# A minibinder against PTS sugar transporter subunit IIA

An exposed leucine, on a helix bordered by polar loops and arginines, marks the binding site on PTS sugar transporter subunit IIA from a Verrucomicrobiota bacterium. Every structure and binding outcome described here was computed rather than measured.

Target: MNRKAVELLRSATFISKLGAPSILDGIEKMLAAVAGNPAVLDLNSFRRAVLERQKMNPPFAPSGVAFPHARTDAVQALVVGVATLASPLPADAINIRLMFLIGIPKTATQEYLELMSFLTRNLRTPSAVEELCRITDKDQFLGALAAS

Starting binder: QDVYEILLKALTSVDDENIFKYVIKLLRKNRKFFKAHIPAVLEFLQQFLDYNSEQLKKVEKELK

That leucine, target L113, met both helices of the 64-residue binder. The loop between them lay against target T107 to Q110, while binder Q46 to D50 reached target R53, H69 and R71. Each step applied one or more swaps to the reference, meaning the best binder up to then.

## Step 1: F48W

The binder bearing F48W was predicted to fall far short of the reference. Binder F48, late in helix 2, had rested against target M116 and T120. The variant could not be placed reliably, perhaps because the larger indole did not fit there.

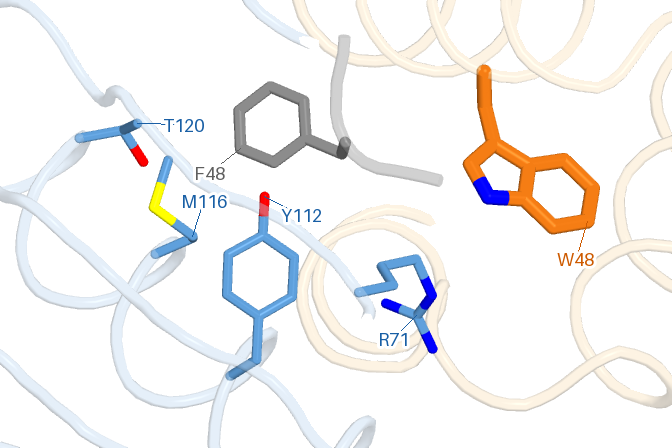
F48W overlaid on the earlier pose, with the old side chain gray, the new one orange and target R71, Y112, M116 and T120 blue. In every panel, a dashed line is a polar contact in that particular model; some don't hold up in repeat predictions, and the text doesn't count them.

## Step 2: L11Y

The modelled interface with L11Y was much worse than the reference's. Binder L11, in helix 1, had only grazed target L113, yet tyrosine left no dependable pose. A bulky ring may have disturbed the local packing.

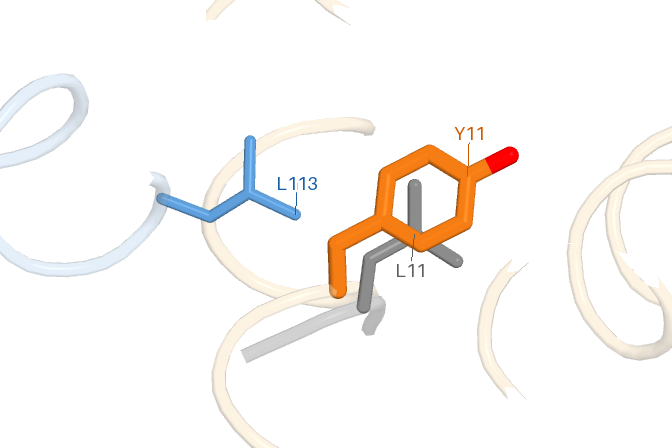
L11Y beside target L113.

## Step 3: L11I

L11I greatly weakened predicted binding, again leaving the pose uncertain. The light contact with target L113 hardly explained this, although isoleucine branches closer to the backbone and may have suited the helix less well.

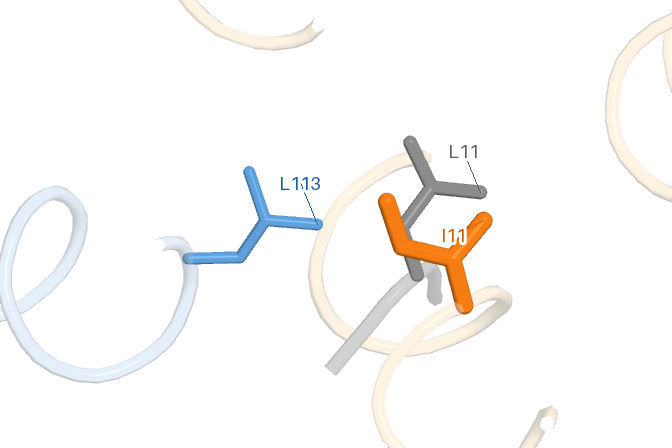
L11I beside target L113.

## Step 4: L8S+L11N+S13Q

With L8S+L11N+S13Q, computed binding appeared sharply diminished. Binder L8 had leaned on target L113 and S117, while L11 and S13 brushed target L113 and Q110, respectively. No convincing pose remained, plausibly because two polar replacements stripped helix 1 of hydrophobic surface.

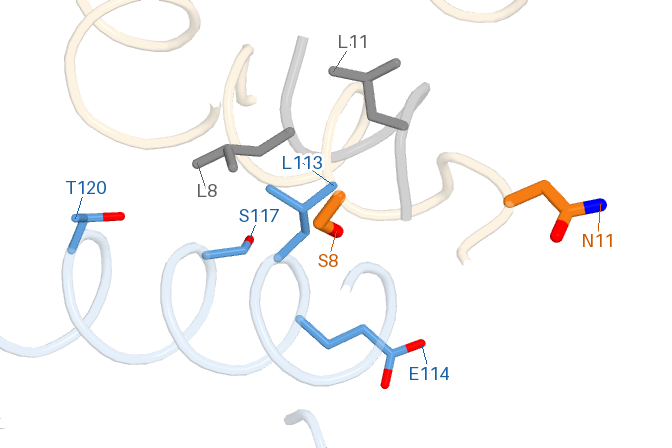
L8S and L11N facing target L113, E114, S117 and T120.

## Step 5: L8F+T12A+S13K

The binder bearing L8F+T12A+S13K far outperformed the reference in the predictions and replaced it. Binder F8 kept the contacts with target L113 and S117 and also reached M116. In the binder's loop, A12 gave up threonine's packing against target L113 and E114 but retained the backbone hydrogen bond to Q110, which binder K13 merely skimmed. Binder F48 gained a backbone hydrogen bond to target Y112.

Broader coverage of the target helix by the aromatic ring was a plausible cause, but no swap was tested alone.

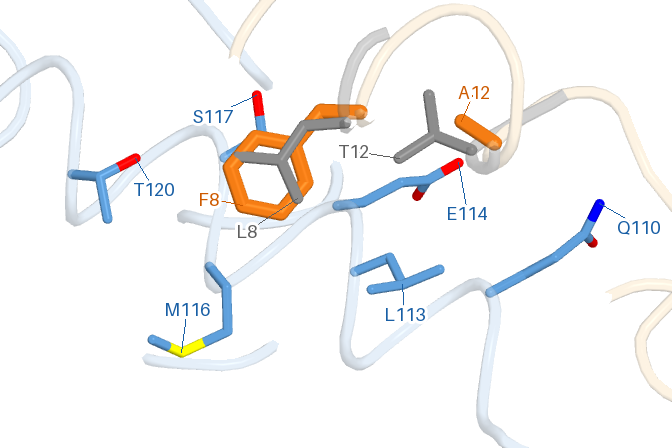
L8F and T12A near target Q110, L113, M116 and S117.

## Step 6: V14S+I19D

The predicted interface with V14S+I19D was worse than the reference's. The backbone of binder V14 had bonded to target Q110, and binder I19, early in helix 2, had covered target T109, Q110 and L113. Neither replacement held a steady contact, and binder D16 lost its hydrogen bonds to the target backbone. The loop seemed to have loosened, outweighing gains such as a salt bridge from binder E5 to target R124.

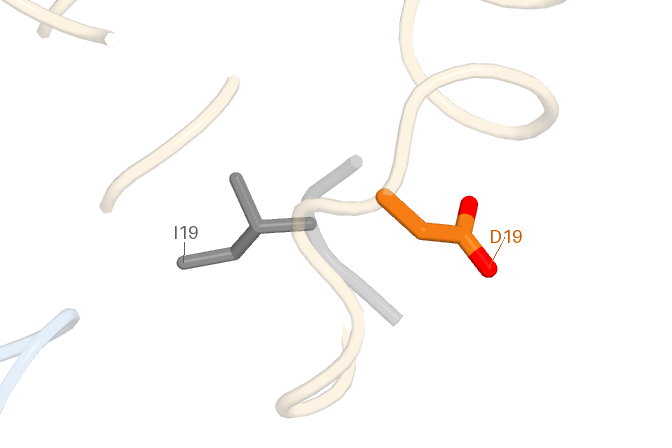
I19D, with the old binder overlaid on the new pose.

## Step 7: F8Q

The predicted consequence of F8Q was much weaker binding. Glutamine touched target L113 and E114 but no longer M116 or S117, and binder I19 and L49 also lost hold of L113. A polar amide was probably a poor cover for this hydrophobic patch.

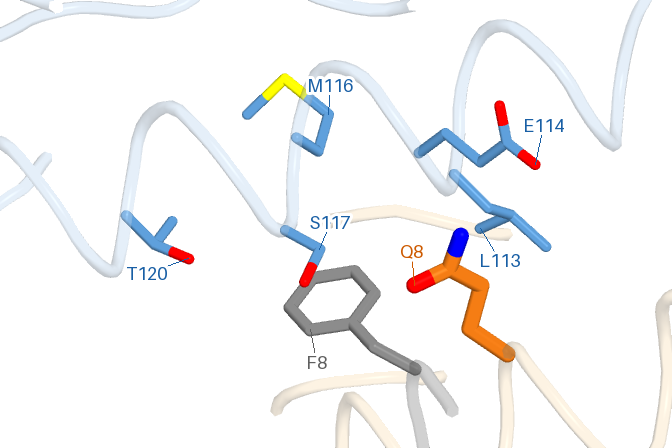
F8Q near target L113, E114, M116 and S117.

## Step 8: F8Y+I19E+Q46L

In the presence of F8Y+I19E+Q46L, modelled binding fell steeply. Binder Y8 kept the ring's contacts, and E19 traded hydrophobic packing for a salt bridge with target R71. Binder L46 kept its backbone bond to target R53 but, lacking an amide side chain, lost those to the backbone of M56 and N57. Binder V14 and D16 lost hydrogen bonds too, so the cost may have been spread across several sites.

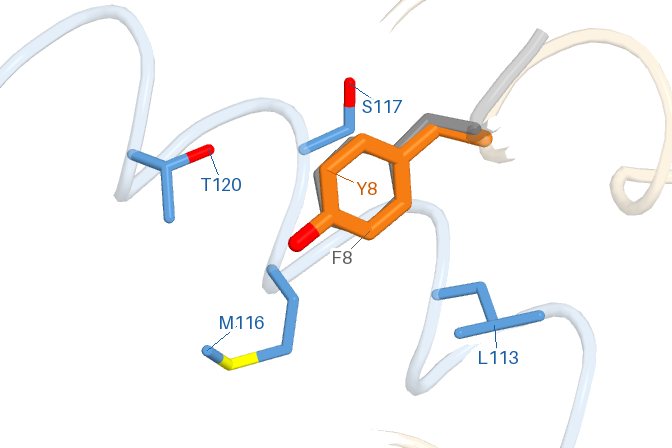
F8Y against target L113, M116, S117 and T120.

## Step 9: I19K+F20I+D50A

The binder carrying I19K+F20I+D50A was predicted to do far worse than the reference and had no reliable pose. Binder D50, just past helix 2, had formed a salt bridge with target R53 and a hydrogen bond to H69, and binder F20 had lain against target R71. Removing an acid and adding a lysine probably suited this basic patch poorly.

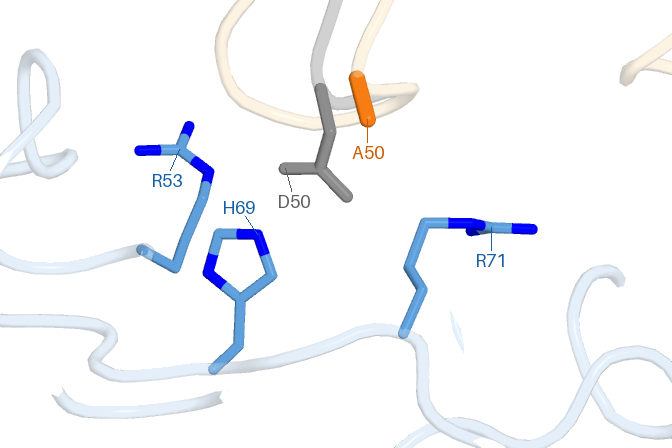
D50A near target R53, H69 and R71.

## Step 10: I19D

The computed interface with I19D alone was better, and this binder became the reference. Aspartate exchanged packing against target T109, Q110 and L113 for a salt bridge with R71. Binder V14 settled against target T109 and Q110, although binder A12 lost its bond to Q110 and F20 its contact with R71.

Charge pairing plausibly drove the gain. The same aspartate had accompanied a loss in step 6, which implicated V14S and suggested that the acid helped while valine held the loop in place.

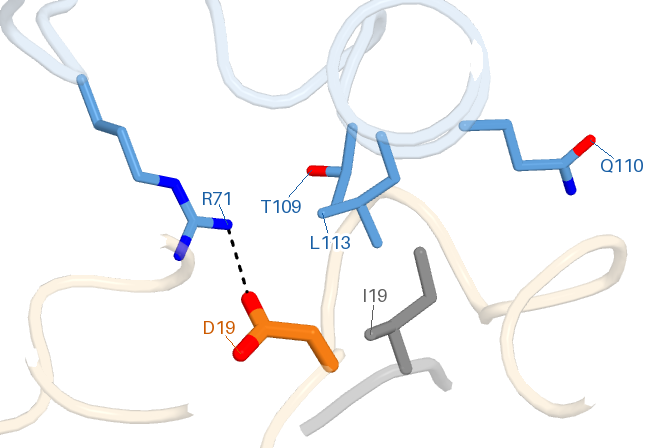
I19D among target R71, T109, Q110 and L113.

## Step 11: K9D+I38A

K9D+I38A severely weakened predicted binding. Neither original residue had steadily touched the target. Binder D9 gained a hydrogen bond to target S117 and a salt bridge with R121, but binder L11 and V14 lost their packing. The new pairing may have pulled helix 1 aside, or A38, still away from the interface, may have supported the fold less well.

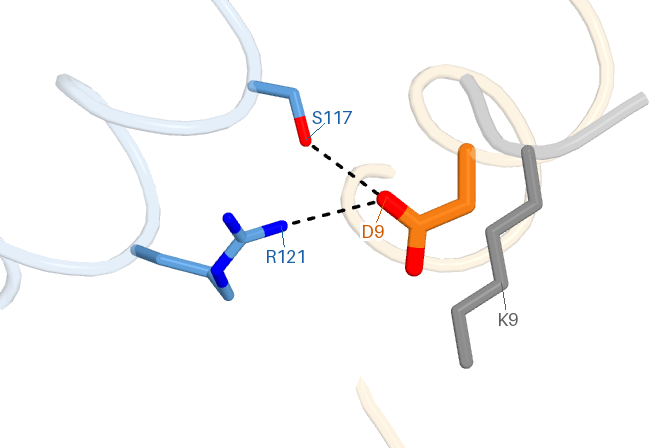
K9D beside target S117 and R121.

## Step 12: L27V+H37Y

With L27V+H37Y, modelled binding appeared enhanced, and both swaps entered the reference. These helix 2 positions had no steady target contact before or after. Binder D16 lost a backbone bond to target T109, and binder F48 its contact with target T120, so the contacts did not explain the gain.

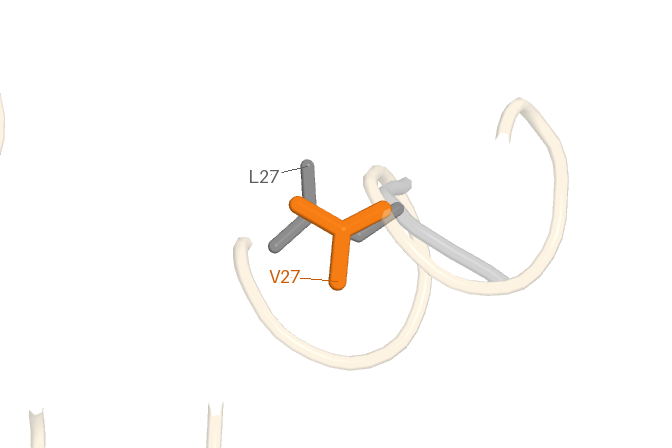
L27V, with no target residue close enough to draw.

## Step 13: F8R+K13E+V14T

The binder bearing F8R+K13E+V14T trailed the reference by a wide predicted margin. Binder R8 still touched target L113 and formed a salt bridge with E114, but left M116 and S117. Binder E13 and T14 made no lasting contact, and D16 lost its bonds to the target backbone. The new charge pair apparently could not replace the ring and a seated loop.

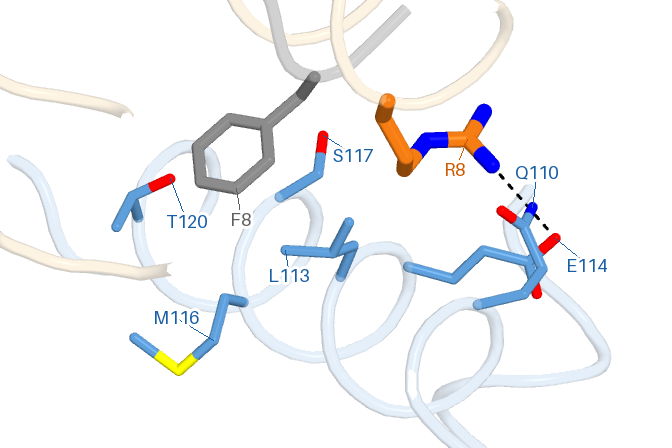
F8R near target L113, E114, M116 and S117.

## Step 14: D16E+E17P+L49V

The predicted interface with D16E+E17P+L49V was far poorer than the reference's. Binder D16 had bonded to the backbone of target T109 and Q110, at the start of a helix, where free amide groups welcome a carboxylate. Binder E16 made no steady contact, while P17 moved onto target T109 and L113, suggesting a rearranged loop. Binder V49 lost leucine's contact with target L113 and its backbone bond to R71.

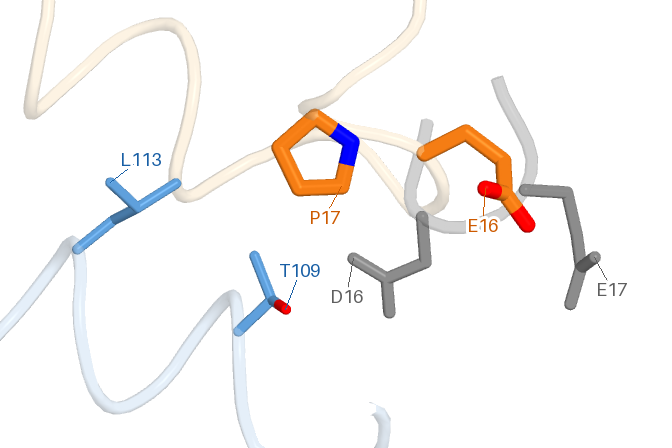
D16E and E17P near target T109 and L113, with the old binder overlaid on the new pose.

## Step 15: D16E+L26A+Y37N

The expected consequence of D16E+L26A+Y37N was much weaker binding. This time binder E16 kept the bonds to the backbone of target T109 and Q110 and added one to A108, while binder positions 26 and 37 stayed off the interface. The contacts offered no explanation, though smaller side chains in helix 2 might have destabilized the binder.

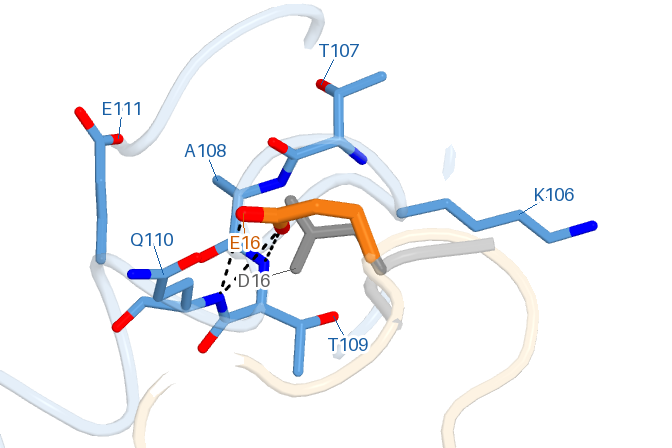
D16E beside target T107, A108, T109 and Q110.

## Step 16: E5D+V14H+Y51R

In the presence of E5D+V14H+Y51R, predicted binding dropped sharply and no trustworthy pose emerged. In the reference, binder E5 paired with target R124, V14 nestled against target T109 and Q110, and Y51 grazed target R71. A shorter acid, a bulkier loop residue or an arginine near another arginine could each have contributed.

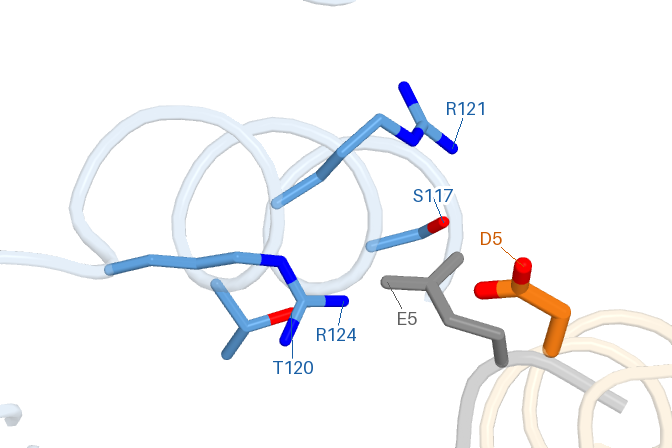
E5D overlaid on the earlier pose, near target S117, T120, R121 and R124.

## Step 17: F8S+K9I+D19I

The binder with F8S+K9I+D19I was computed to perform far below the reference. Binder S8 touched target L113 and S117 but not M116, I9 only brushed target S117, and I19 forfeited the salt bridge with target R71 without regaining its earlier packing. Binder D16 paired with R71 instead while L11 and V14 lost contacts, suggesting that the binder had shifted.

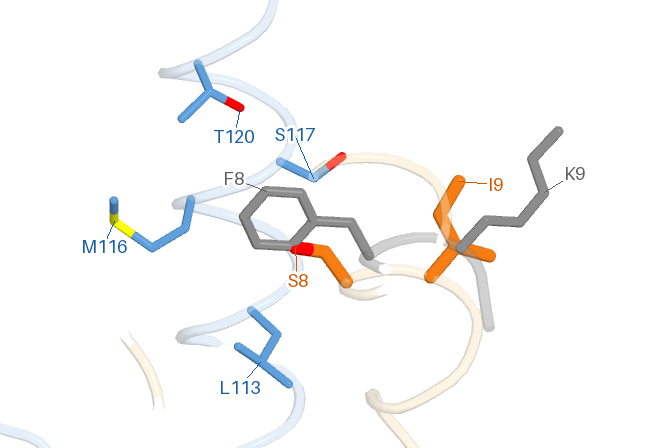
F8S and K9I facing target L113, M116, S117 and T120.

## Step 18: L49S

The modelled interface with L49S was far worse than the reference's, and the pose was unresolved. Binder L49 had set its side chain against target L113 and bonded through its backbone to target R71. Serine could in principle make the same backbone bond, so the loss of hydrophobic bulk was the likelier cause.

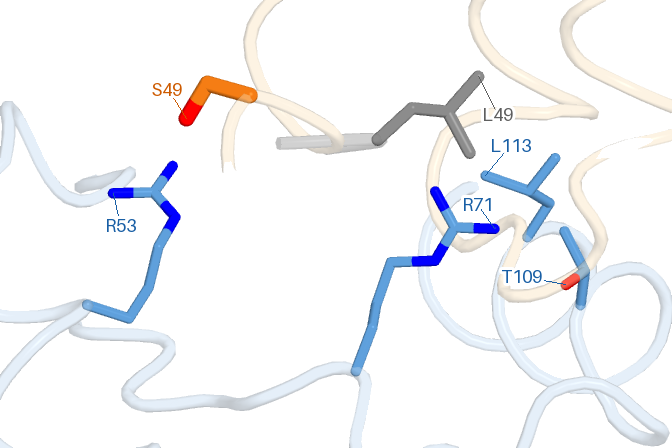
L49S overlaid on the earlier pose, near target R53, R71, T109 and L113.

## What the target wants from a binder

The best design carried L8F+T12A+S13K+I19D+L27V+H37Y. It had a confidently modelled interface and was predicted to bind far better than the start.

Final binder: QDVYEILFKALAKVDDENDFKYVIKLVRKNRKFFKAYIPAVLEFLQQFLDYNSEQLKKVEKELK

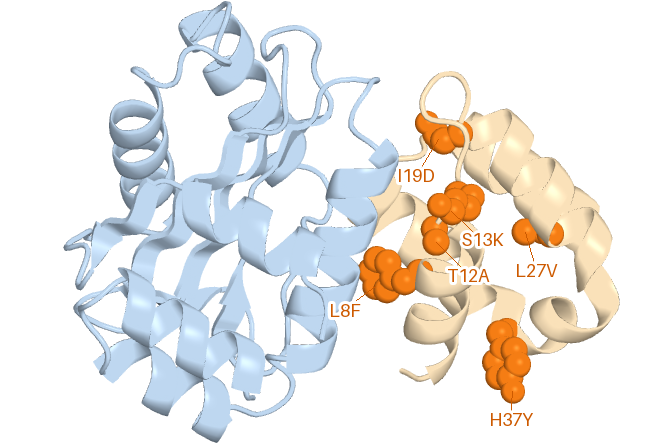
The final complex, with the target pale blue, the binder pale orange and side chains that differ from the start as orange spheres.

The predictions favored closely fitted hydrophobic cover for target L113 and M116: phenylalanine at binder positions 8 and 48, and leucine at 11 and 49. At the start of that target helix, they favored binder V14 for packing and D16 for bonding to the backbone, although neither was swapped alone. The basic patch suited acids, with binder D19 facing target R71 and binder D50 facing target R53 and H69, while the amide of binder Q46 reached target M56 and N57.

The predictions disfavored glutamine at binder position 8, serine at 49, tryptophan at 48, and tyrosine or isoleucine at 11. They also argued against combinations that unseated the loop or trimmed helix 2 residues to alanine. New salt bridges were not enough when the hydrophobic cover or the loop's grip was lost.